The target was a SnoaL-like domain-containing protein from Actinomycetes.

Target sequence: MPDATAAAVHEHVRAFNARDLDALMRGFTEDAVWITGTTTVRGHAALTELFAGAMAELLPTLTVQSLLAGTDRAACQLVETLTVAGEQRICSIAGFYELRDGRIASAKIYREGSADV

Starting nanobody, numbered sequentially along the chain: DVQLVESGGGLVQPGGSLRLSCAASGFTGVTLGTGWFRQAPGKEREFIGSIGGRGGSTFYAVSEKGRFTISRDNSKNTLYLQMNSLRPEDTAVYYCAALLFENFDLDHYWGQGTLVTVSS

Co-folded model of the target and the binder:
Amino acid sequence: MPDATAAAVHEHVRAFNARDLDALMRGFTEDAVWITGTTTVRGHAALTELFAGAMAELLPTLTVQSLLAGTDRAACQLVETLTVAGEQRICSIAGFYELRDGRIASAKIYREGSADV
Amino acid sequence: DVQLVESGGGLVQPGGSLRLSCAASGFTGVTLGTGWFRQAPGKEREFIGSIGGRGGSTFYAVSEKGRFTISRDNSKNTLYLQMNSLRPEDTAVYYCAALLFENFDLDHYWGQGTLVTVSS
Repeated sequence: MPDATAAAVHEHVRAFNARDLDALMRGFTEDAVWITGTTTVRGHAALTELFAGAMAELLPTLTVQSLLAGTDRAACQLVETLTVAGEQRICSIAGFYELRDGRIASAKIYREGSADV
Repeated sequence: DVQLVESGGGLVQPGGSLRLSCAASGFTGVTLGTGWFRQAPGKEREFIGSIGGRGGSTFYAVSEKGRFTISRDNSKNTLYLQMNSLRPEDTAVYYCAALLFENFDLDHYWGQGTLVTVSS
């Protein structure tokens, strides 16, 4: 249902911002795929490494700007604030999510200024 | 050129200890983490844990807490995995991995692996 799909995306953002890796990973299917730029990250093991590293090294914060949710798919506009080498960077992001059983099964992430069209 | 070279694998008896090393070179951009994975025969690769690039924060998969310790010697560009109280179920190929972030791209690098066999 659209409400459950939106809730799953909001929970992903909440867990990410809280640095709660266990909660974050519970939001993914075991075979989930995360696509960012030219990199594809597959499965819980690699996703755990990705998010642990991002949380620790980039100090990221996501803010949802807009969310459109269907039954098992969502599109989300976000702003991501990062810290890289002690300097803050702000990036606009579009995320396209597919859910299965209320969990994220795939996500394709586009970053403003570096989108692969 | 990014290179990760594992060493220290071998045969060890149950209850024993082993320390794996990963010599790292050629890193560029921001290191999100360097860590350890393993793959037992017929199983999918599983995450053991990682250590952050600069801050040194460690993170472990829940199943591996208490027995395994990840550390890094920055002067030697070497990552370590200390494994204690080894069990036959720990038999696997152990891989060092690094995740680098540069120019809004992620690059994921893997070593060749080192075999650990836990058997009497």

All structures and outcomes here were computed, not measured by experiment.

## Mutant 1: Leu106

Carrying asparagine in place of Leu106 in the binder's CDR3, the complex was predicted to be less stable than with the starting design, which remained the baseline. Neither binder could be placed reliably on the target, so contacts could not explain the loss.

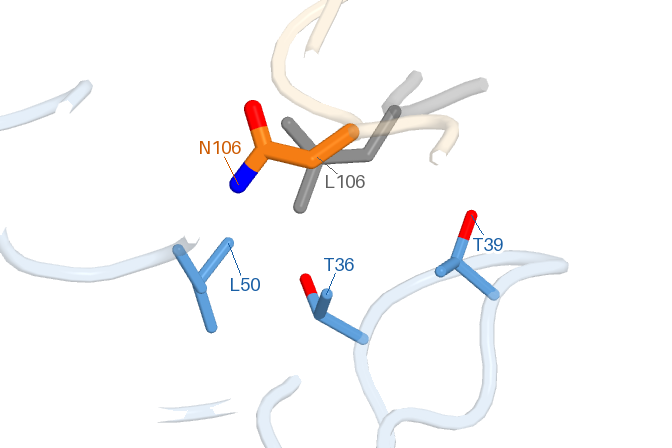
Asparagine in place of Leu106, with the old side chain gray, the new one orange, and target Thr36, Thr39 and Leu50 blue. Here and below, any dashes link polar atoms that lie close in one sampled model; some don't hold up in repeat predictions, and the text doesn't count them.

## Mutant 2: Gly52

With leucine in place of Gly52 in CDR2, binding was expected to increase, and this mutant became the baseline. The binder now took a credible pose, with Leu52 against target Ala52. Leucine probably supplied a nonpolar surface for that helix to rest on, which glycine lacks.

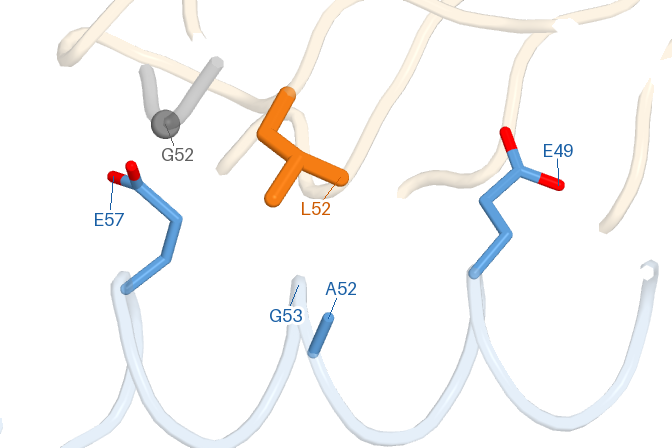
Leucine in place of Gly52, with target Glu49, Ala52, Gly53 and Glu57.

## Mutant 3: Phe59

The binder bearing glutamine in place of Phe59 in CDR2 was predicted to stick less well than the baseline. The ring had rested on target Thr48, whereas glutamine only grazed Thr48, Glu49 and Ala52. A flexible, polar side chain seemed a poor cover for this stretch of helix.

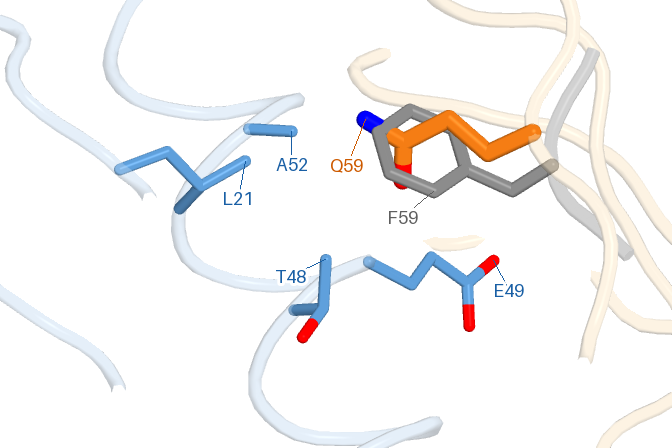
Glutamine in place of Phe59, with target Thr48, Glu49 and Ala52.

## Mutant 4: Leu32 and Gly53

With aspartate in place of Leu32 in CDR1 and lysine in place of Gly53 in CDR2, the modelled complex appeared far less stable and had no dependable pose. Leu32 had covered target Gly53, Ala54, Glu57 and Leu58, while the binder's Gly53 had only brushed Glu57. Burying a charge on that largely nonpolar patch may have been costly, but neither replacement was tested alone.

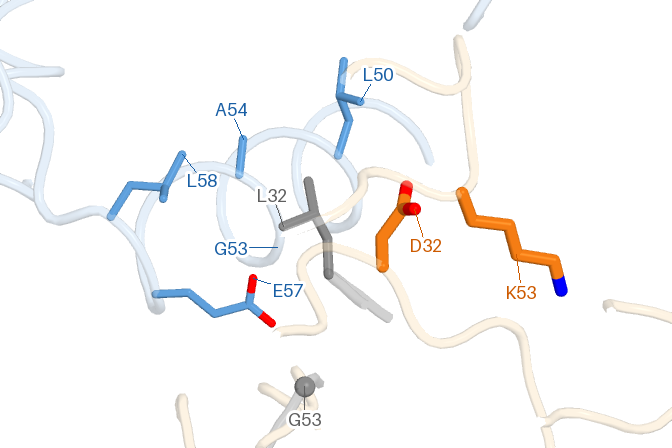
Aspartate in place of Leu32 and lysine in place of Gly53, with target Ala54, Glu57 and Leu58.

## Mutant 5: Val30

Once aspartate stood in place of Val30 in CDR1, binding was expected to fall sharply. Valine had leaned on target Leu58, and the mutant could not be positioned reliably. Aspartate presumably gave up that hydrophobic contact and brought a like charge near target Glu57.

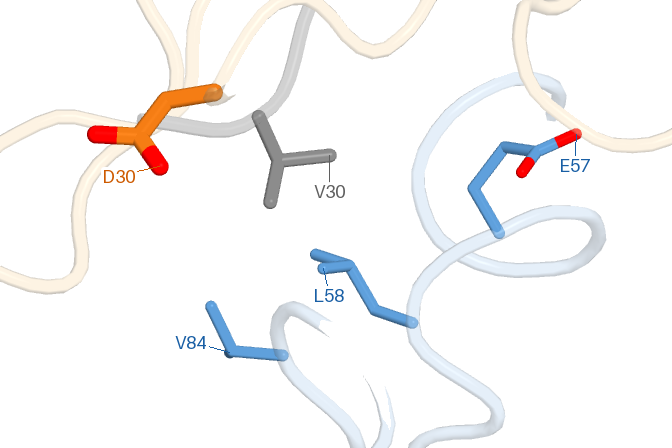
Aspartate in place of Val30, with target Glu57, Leu58 and Val84.

## Mutant 6: Asn103

The binder with proline in place of Asn103 in CDR3 was predicted to hold about as well as the baseline, and was not kept. Asparagine had no consistent partner and proline merely skimmed target Arg89, suggesting that this position contributed little directly.

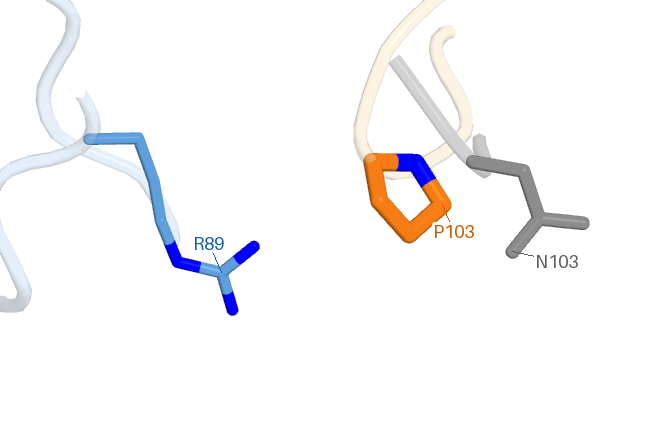
Proline in place of Asn103, with target Arg89.

## Mutant 7: Arg54

Carrying isoleucine in place of Arg54 in CDR2, the modelled complex appeared about as stable as the baseline, so arginine stayed. It had formed a salt bridge and a backbone hydrogen bond with target Glu57, which isoleucine hardly reached. The pairing was apparently worth little, as is common for salt bridges exposed to water.

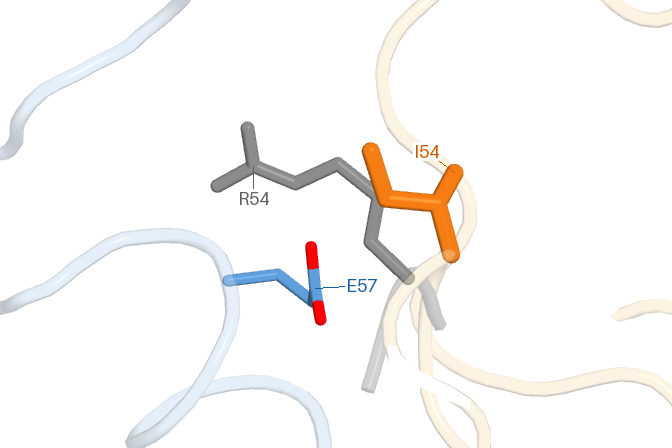
Isoleucine in place of Arg54, with target Glu57.

## Mutant 8: Val30 and Gly33

With tyrosine in place of Val30 and glutamate in place of Gly33, both in CDR1, binding was expected to drop far below the baseline. No trustworthy pose emerged. Valine had sat against target Leu58, and glycine just within reach of target Glu49. Crowding by the ring, repulsion between the glutamates, or both could have been responsible.

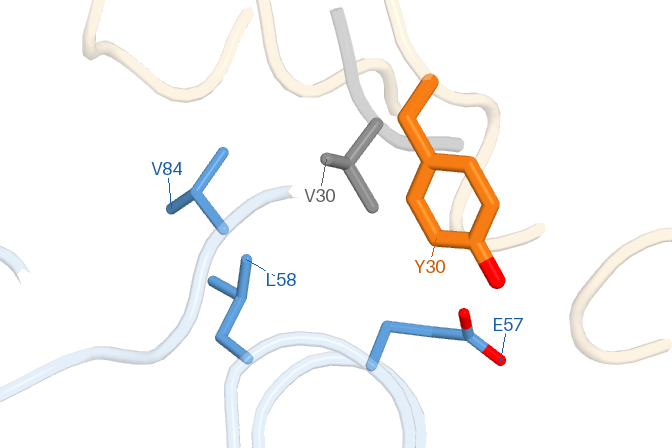
Tyrosine in place of Val30, laid onto the baseline's pose, with target Glu57, Leu58 and Val84.

## Mutant 9: Ser50 and Phe59

The binder bearing lysine in place of Ser50 and serine in place of Phe59, both in CDR2, was predicted to stick far worse, and its placement became uncertain. Ser50 had hydrogen-bonded to target Glu49, and Phe59 had covered Thr48. Although lysine complements glutamate in charge, it may have been too long here, and losing the ring could have added to the cost.

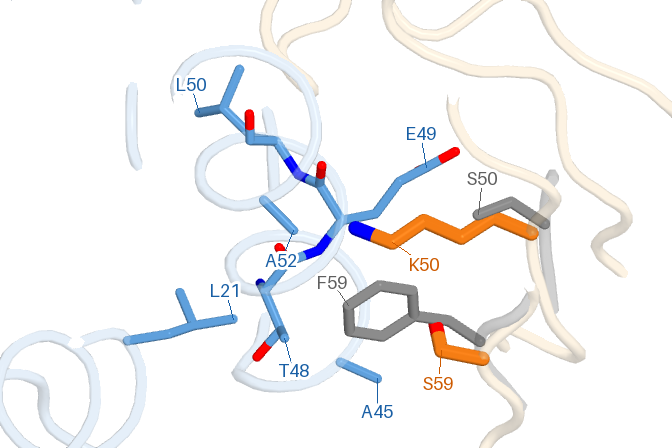
Lysine in place of Ser50 and serine in place of Phe59, laid onto the baseline's pose, with target Thr48 and Glu49.

## Mutant 10: Leu32 and Asp105

With valine in place of Leu32 in CDR1 and glycine in place of Asp105 in CDR3, the complex was computed to be less stable. The shorter valine kept target Gly53 but lost Ala54, Glu57 and Leu58. Glycine gave up a hydrogen bond to target Ser114 and only grazed Arg111. New contacts from binder Phe59 to target Glu49, and from binder Asp107 to the backbone of target Thr38, evidently did not compensate.

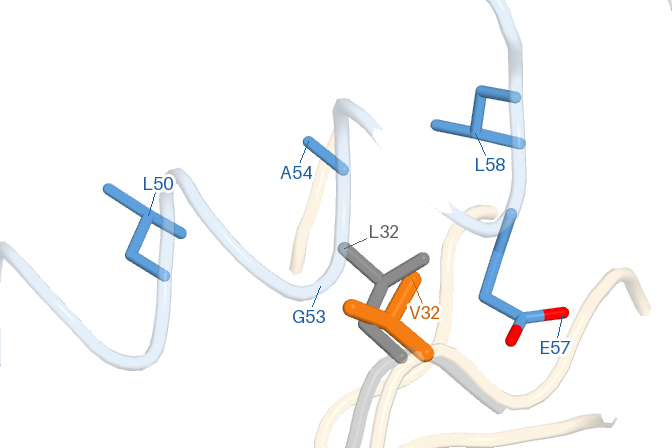
Valine in place of Leu32, with target Gly53, Ala54, Glu57 and Leu58.

## Mutant 11: Phe104

Once asparagine stood in place of Phe104 in CDR3, binding was expected to increase, and the replacement was carried forward. The ring had lain against Gly113 in a target loop, whereas Asn104 used its backbone to hydrogen-bond with Arg111 on the adjoining strand.

Elsewhere, the binder's framework Glu44 gained a salt bridge to target Arg42, and its Leu52 and Phe101 settled against target Glu49 and Arg111, respectively. Binder Arg54 lost its salt bridge to Glu57. The smaller residue may have let the whole binder seat differently.

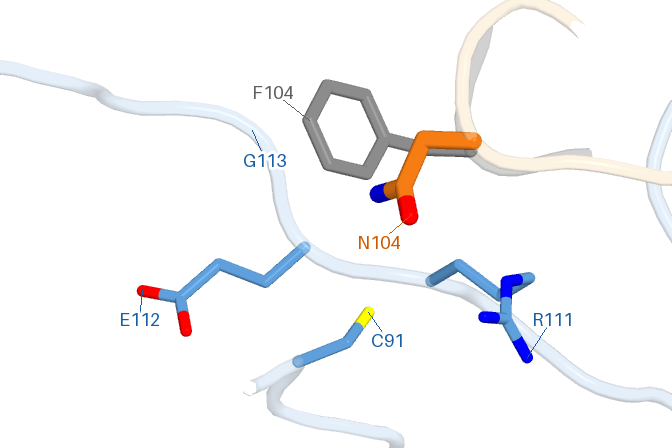
Asparagine in place of Phe104, with target Arg111, Glu112 and Gly113.

## Mutant 12: Asp105 and Leu106

The binder bearing glutamate in place of Asp105 and phenylalanine in place of Leu106, both in CDR3, was predicted to stick better and became the baseline. Asp105 had by then been hydrogen-bonded to target Thr36 and resting on Arg111, while glutamate lay against Gly37.

Phenylalanine kept leucine's contacts with target Thr36 and Leu50 and its backbone hydrogen bond to Thr39, and also reached Ala54, Leu58 and Arg111. Binder Asn104 gained a further hydrogen bond to Arg111. The ring plausibly filled the space between helix and strands more fully, though the gain belonged to the pair.

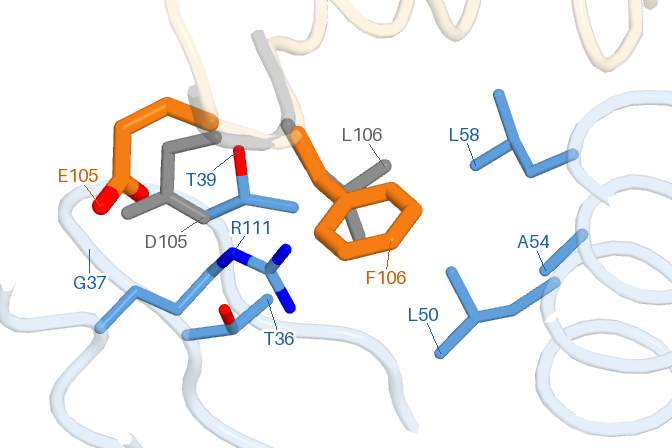
Glutamate in place of Asp105 and phenylalanine in place of Leu106, with target Thr36, Gly37, Leu50, Ala54, Leu58 and Arg111.

## Mutant 13: Gly33

Carrying serine in place of Gly33 in CDR1, the modelled complex appeared less stable. Serine pressed against target Glu49 and hydrogen-bonded to it, where glycine had scarcely made contact, so the contacts did not explain the loss. The position may have needed glycine's small size or backbone freedom.

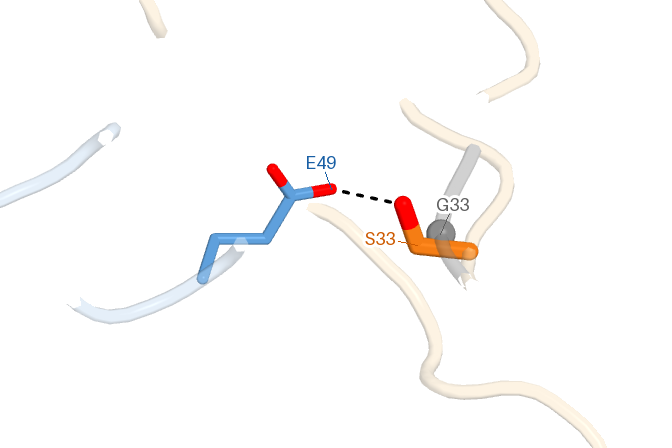
Serine in place of Gly33, with target Glu49.

## Mutant 14: Val30

With tyrosine in place of Val30, this time alone, binding was expected to decrease steeply. Tyrosine kept valine's contacts with target Glu57 and Leu58 and added Val84. The binder's Gly53 backbone and His108 also gained hydrogen bonds to target Glu57 and Glu49, respectively. None of this accounted for the loss, although the bulky ring may have strained the fit.

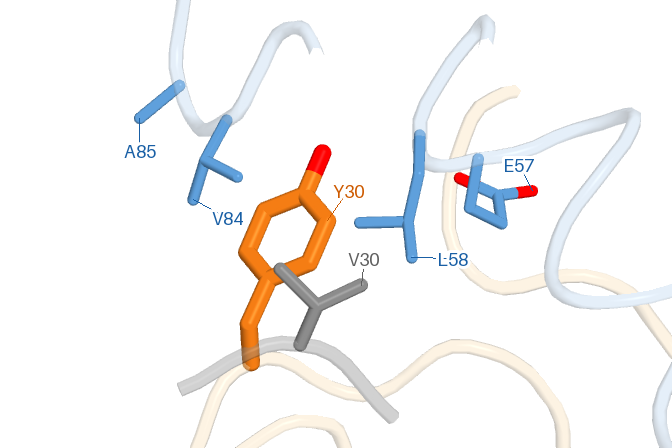
Tyrosine in place of Val30, with target Glu57, Leu58, Val84 and Ala85.

## Mutant 15: Gly53

The binder with serine in place of Gly53 in CDR2 was predicted to hold better and became the baseline. Like glycine, serine only brushed target Glu57. However, binder Arg54 now lay against target Ala56 and hydrogen-bonded to its backbone, and binder Phe59 reached Glu49, while Leu32 drew away from target Glu57 and Leu58. The benefit was probably indirect, through the shape of the loop.

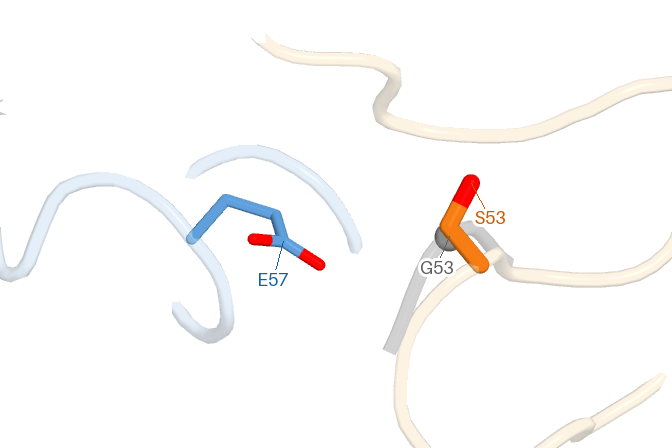
Serine in place of Gly53, with target Glu57.

## Mutant 16: Phe59

Carrying leucine in place of Phe59 in CDR2, the complex was computed to be about as stable as the baseline, which was retained. Leucine covered target Thr48 and Glu49 as the ring had, although binder Leu52 lost its contact with Ala52. Set beside the glutamine result, this suggested that hydrophobicity mattered more here than aromaticity.

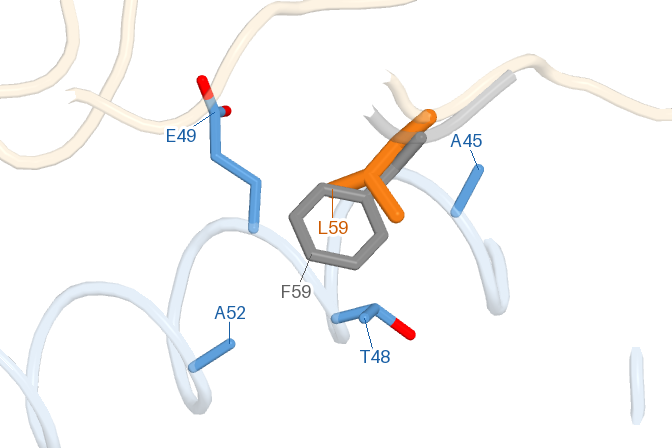
Leucine in place of Phe59, with target Thr48, Glu49 and Ala52.

## Mutant 17: Leu52 and Leu99

With arginine in place of Leu52 in CDR2 and methionine in place of Leu99 in CDR3, binding was expected to fall far below the baseline. Leu52 had fitted against target Glu49 and Ala52, whereas arginine only skimmed Ala52, Ala56 and Glu57. Methionine kept target Leu50 but traded Glu49 for Thr39.

Binder Arg54 lost its hold on Ala56 and binder Asp107 its hydrogen bond to Thr39, although Glu105 and His108 gained contacts with target Gly37 and Thr39, respectively. Looser packing along the helix was a likely cause, but the two replacements could not be separated.

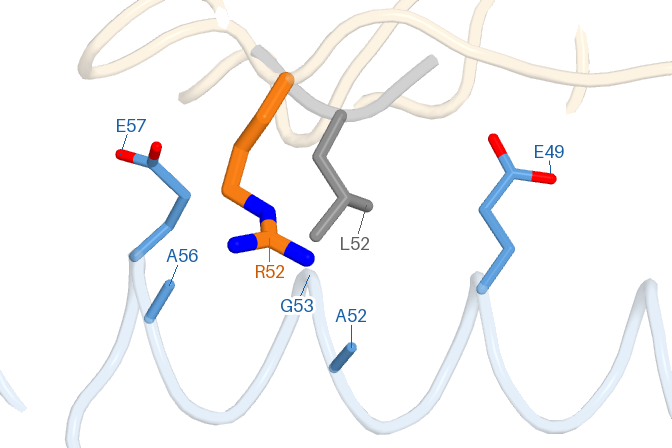
Arginine in place of Leu52, with target Glu49, Ala52, Ala56 and Glu57.

## Mutant 18: Gly33 and Arg54

The binder bearing alanine in place of Gly33 in CDR1 and asparagine in place of Arg54 in CDR2 was predicted to stick less well. Arginine had engaged target Ala56 and was again salt-bridged to Glu57, while asparagine hardly reached either. Alanine and binder Phe47 now met target Glu49 as Leu52 and Leu99 left it, and binder Glu105 picked up Gly37. Either the lost arginine or the rearrangement around Glu49 could have explained the decline.

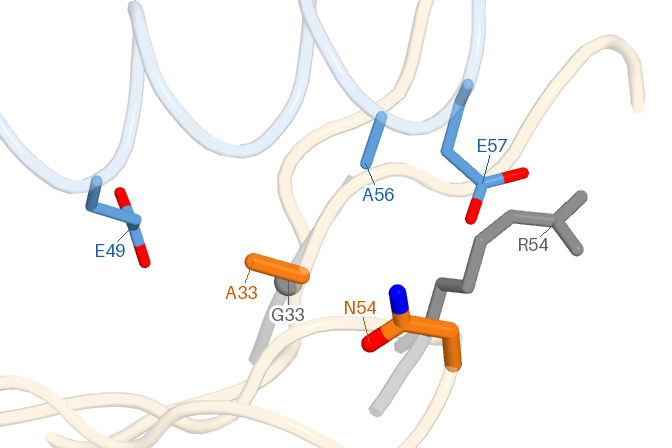
Alanine in place of Gly33 and asparagine in place of Arg54, with target Glu49, Ala56 and Glu57.

## The resulting design

Mutant 15 was the best overall, with a confidently modelled interface and predicted binding far better than the start's. It carried leucine in place of Gly52, serine in place of Gly53, asparagine in place of Phe104, glutamate in place of Asp105 and phenylalanine in place of Leu106.

Final sequence: DVQLVESGGGLVQPGGSLRLSCAASGFTGVTLGTGWFRQAPGKEREFIGSILSRGGSTFYAVSEKGRFTISRDNSKNTLYLQMNSLRPEDTAVYYCAALLFENNEFDHYWGQGTLVTVSS

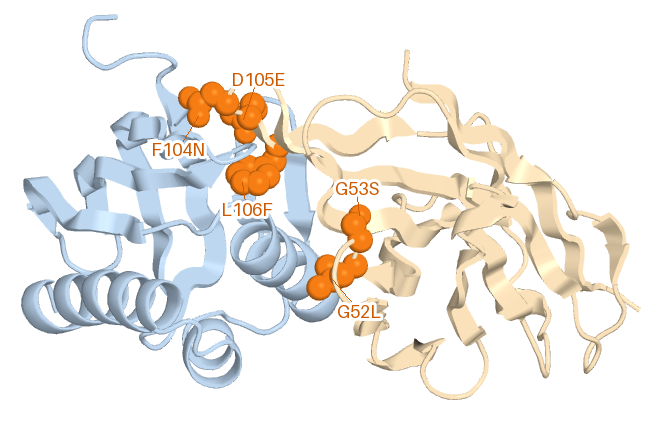
The whole final complex, with the target pale blue, the binder pale orange and the side chains that differ from the start as orange spheres.

## What the predictions favored

Along the target's helical face from Ala45 to Leu58, the predictions favored nonpolar binder side chains of matching size: valine at 30, leucine at 32 and 52, and phenylalanine or leucine at 59. Binder Phe47 and Leu99 extended that cover. Near target Glu49 they favored small residues, glycine at 33 and a hydrogen-bonding serine at 50, although Ser50 was never replaced alone. Serine at 53 helped despite little direct contact.

In CDR3, the preferred design set Phe101 and Phe106 against target Leu58 and Arg111, while polar Asn104, Glu105 and Asp107 hydrogen-bonded to the target's strands at Arg111, Glu112, Thr36 and Thr39. Of these, only Asn104 was isolated as a gain.

The predictions argued against an acidic or bulky residue at 30, polar residues at 59, asparagine at 106 and a side chain at 33. Charged residues at 32, 50 and 52 also fared poorly, though only in paired replacements. Extra contacts alone were no assurance of better predicted binding.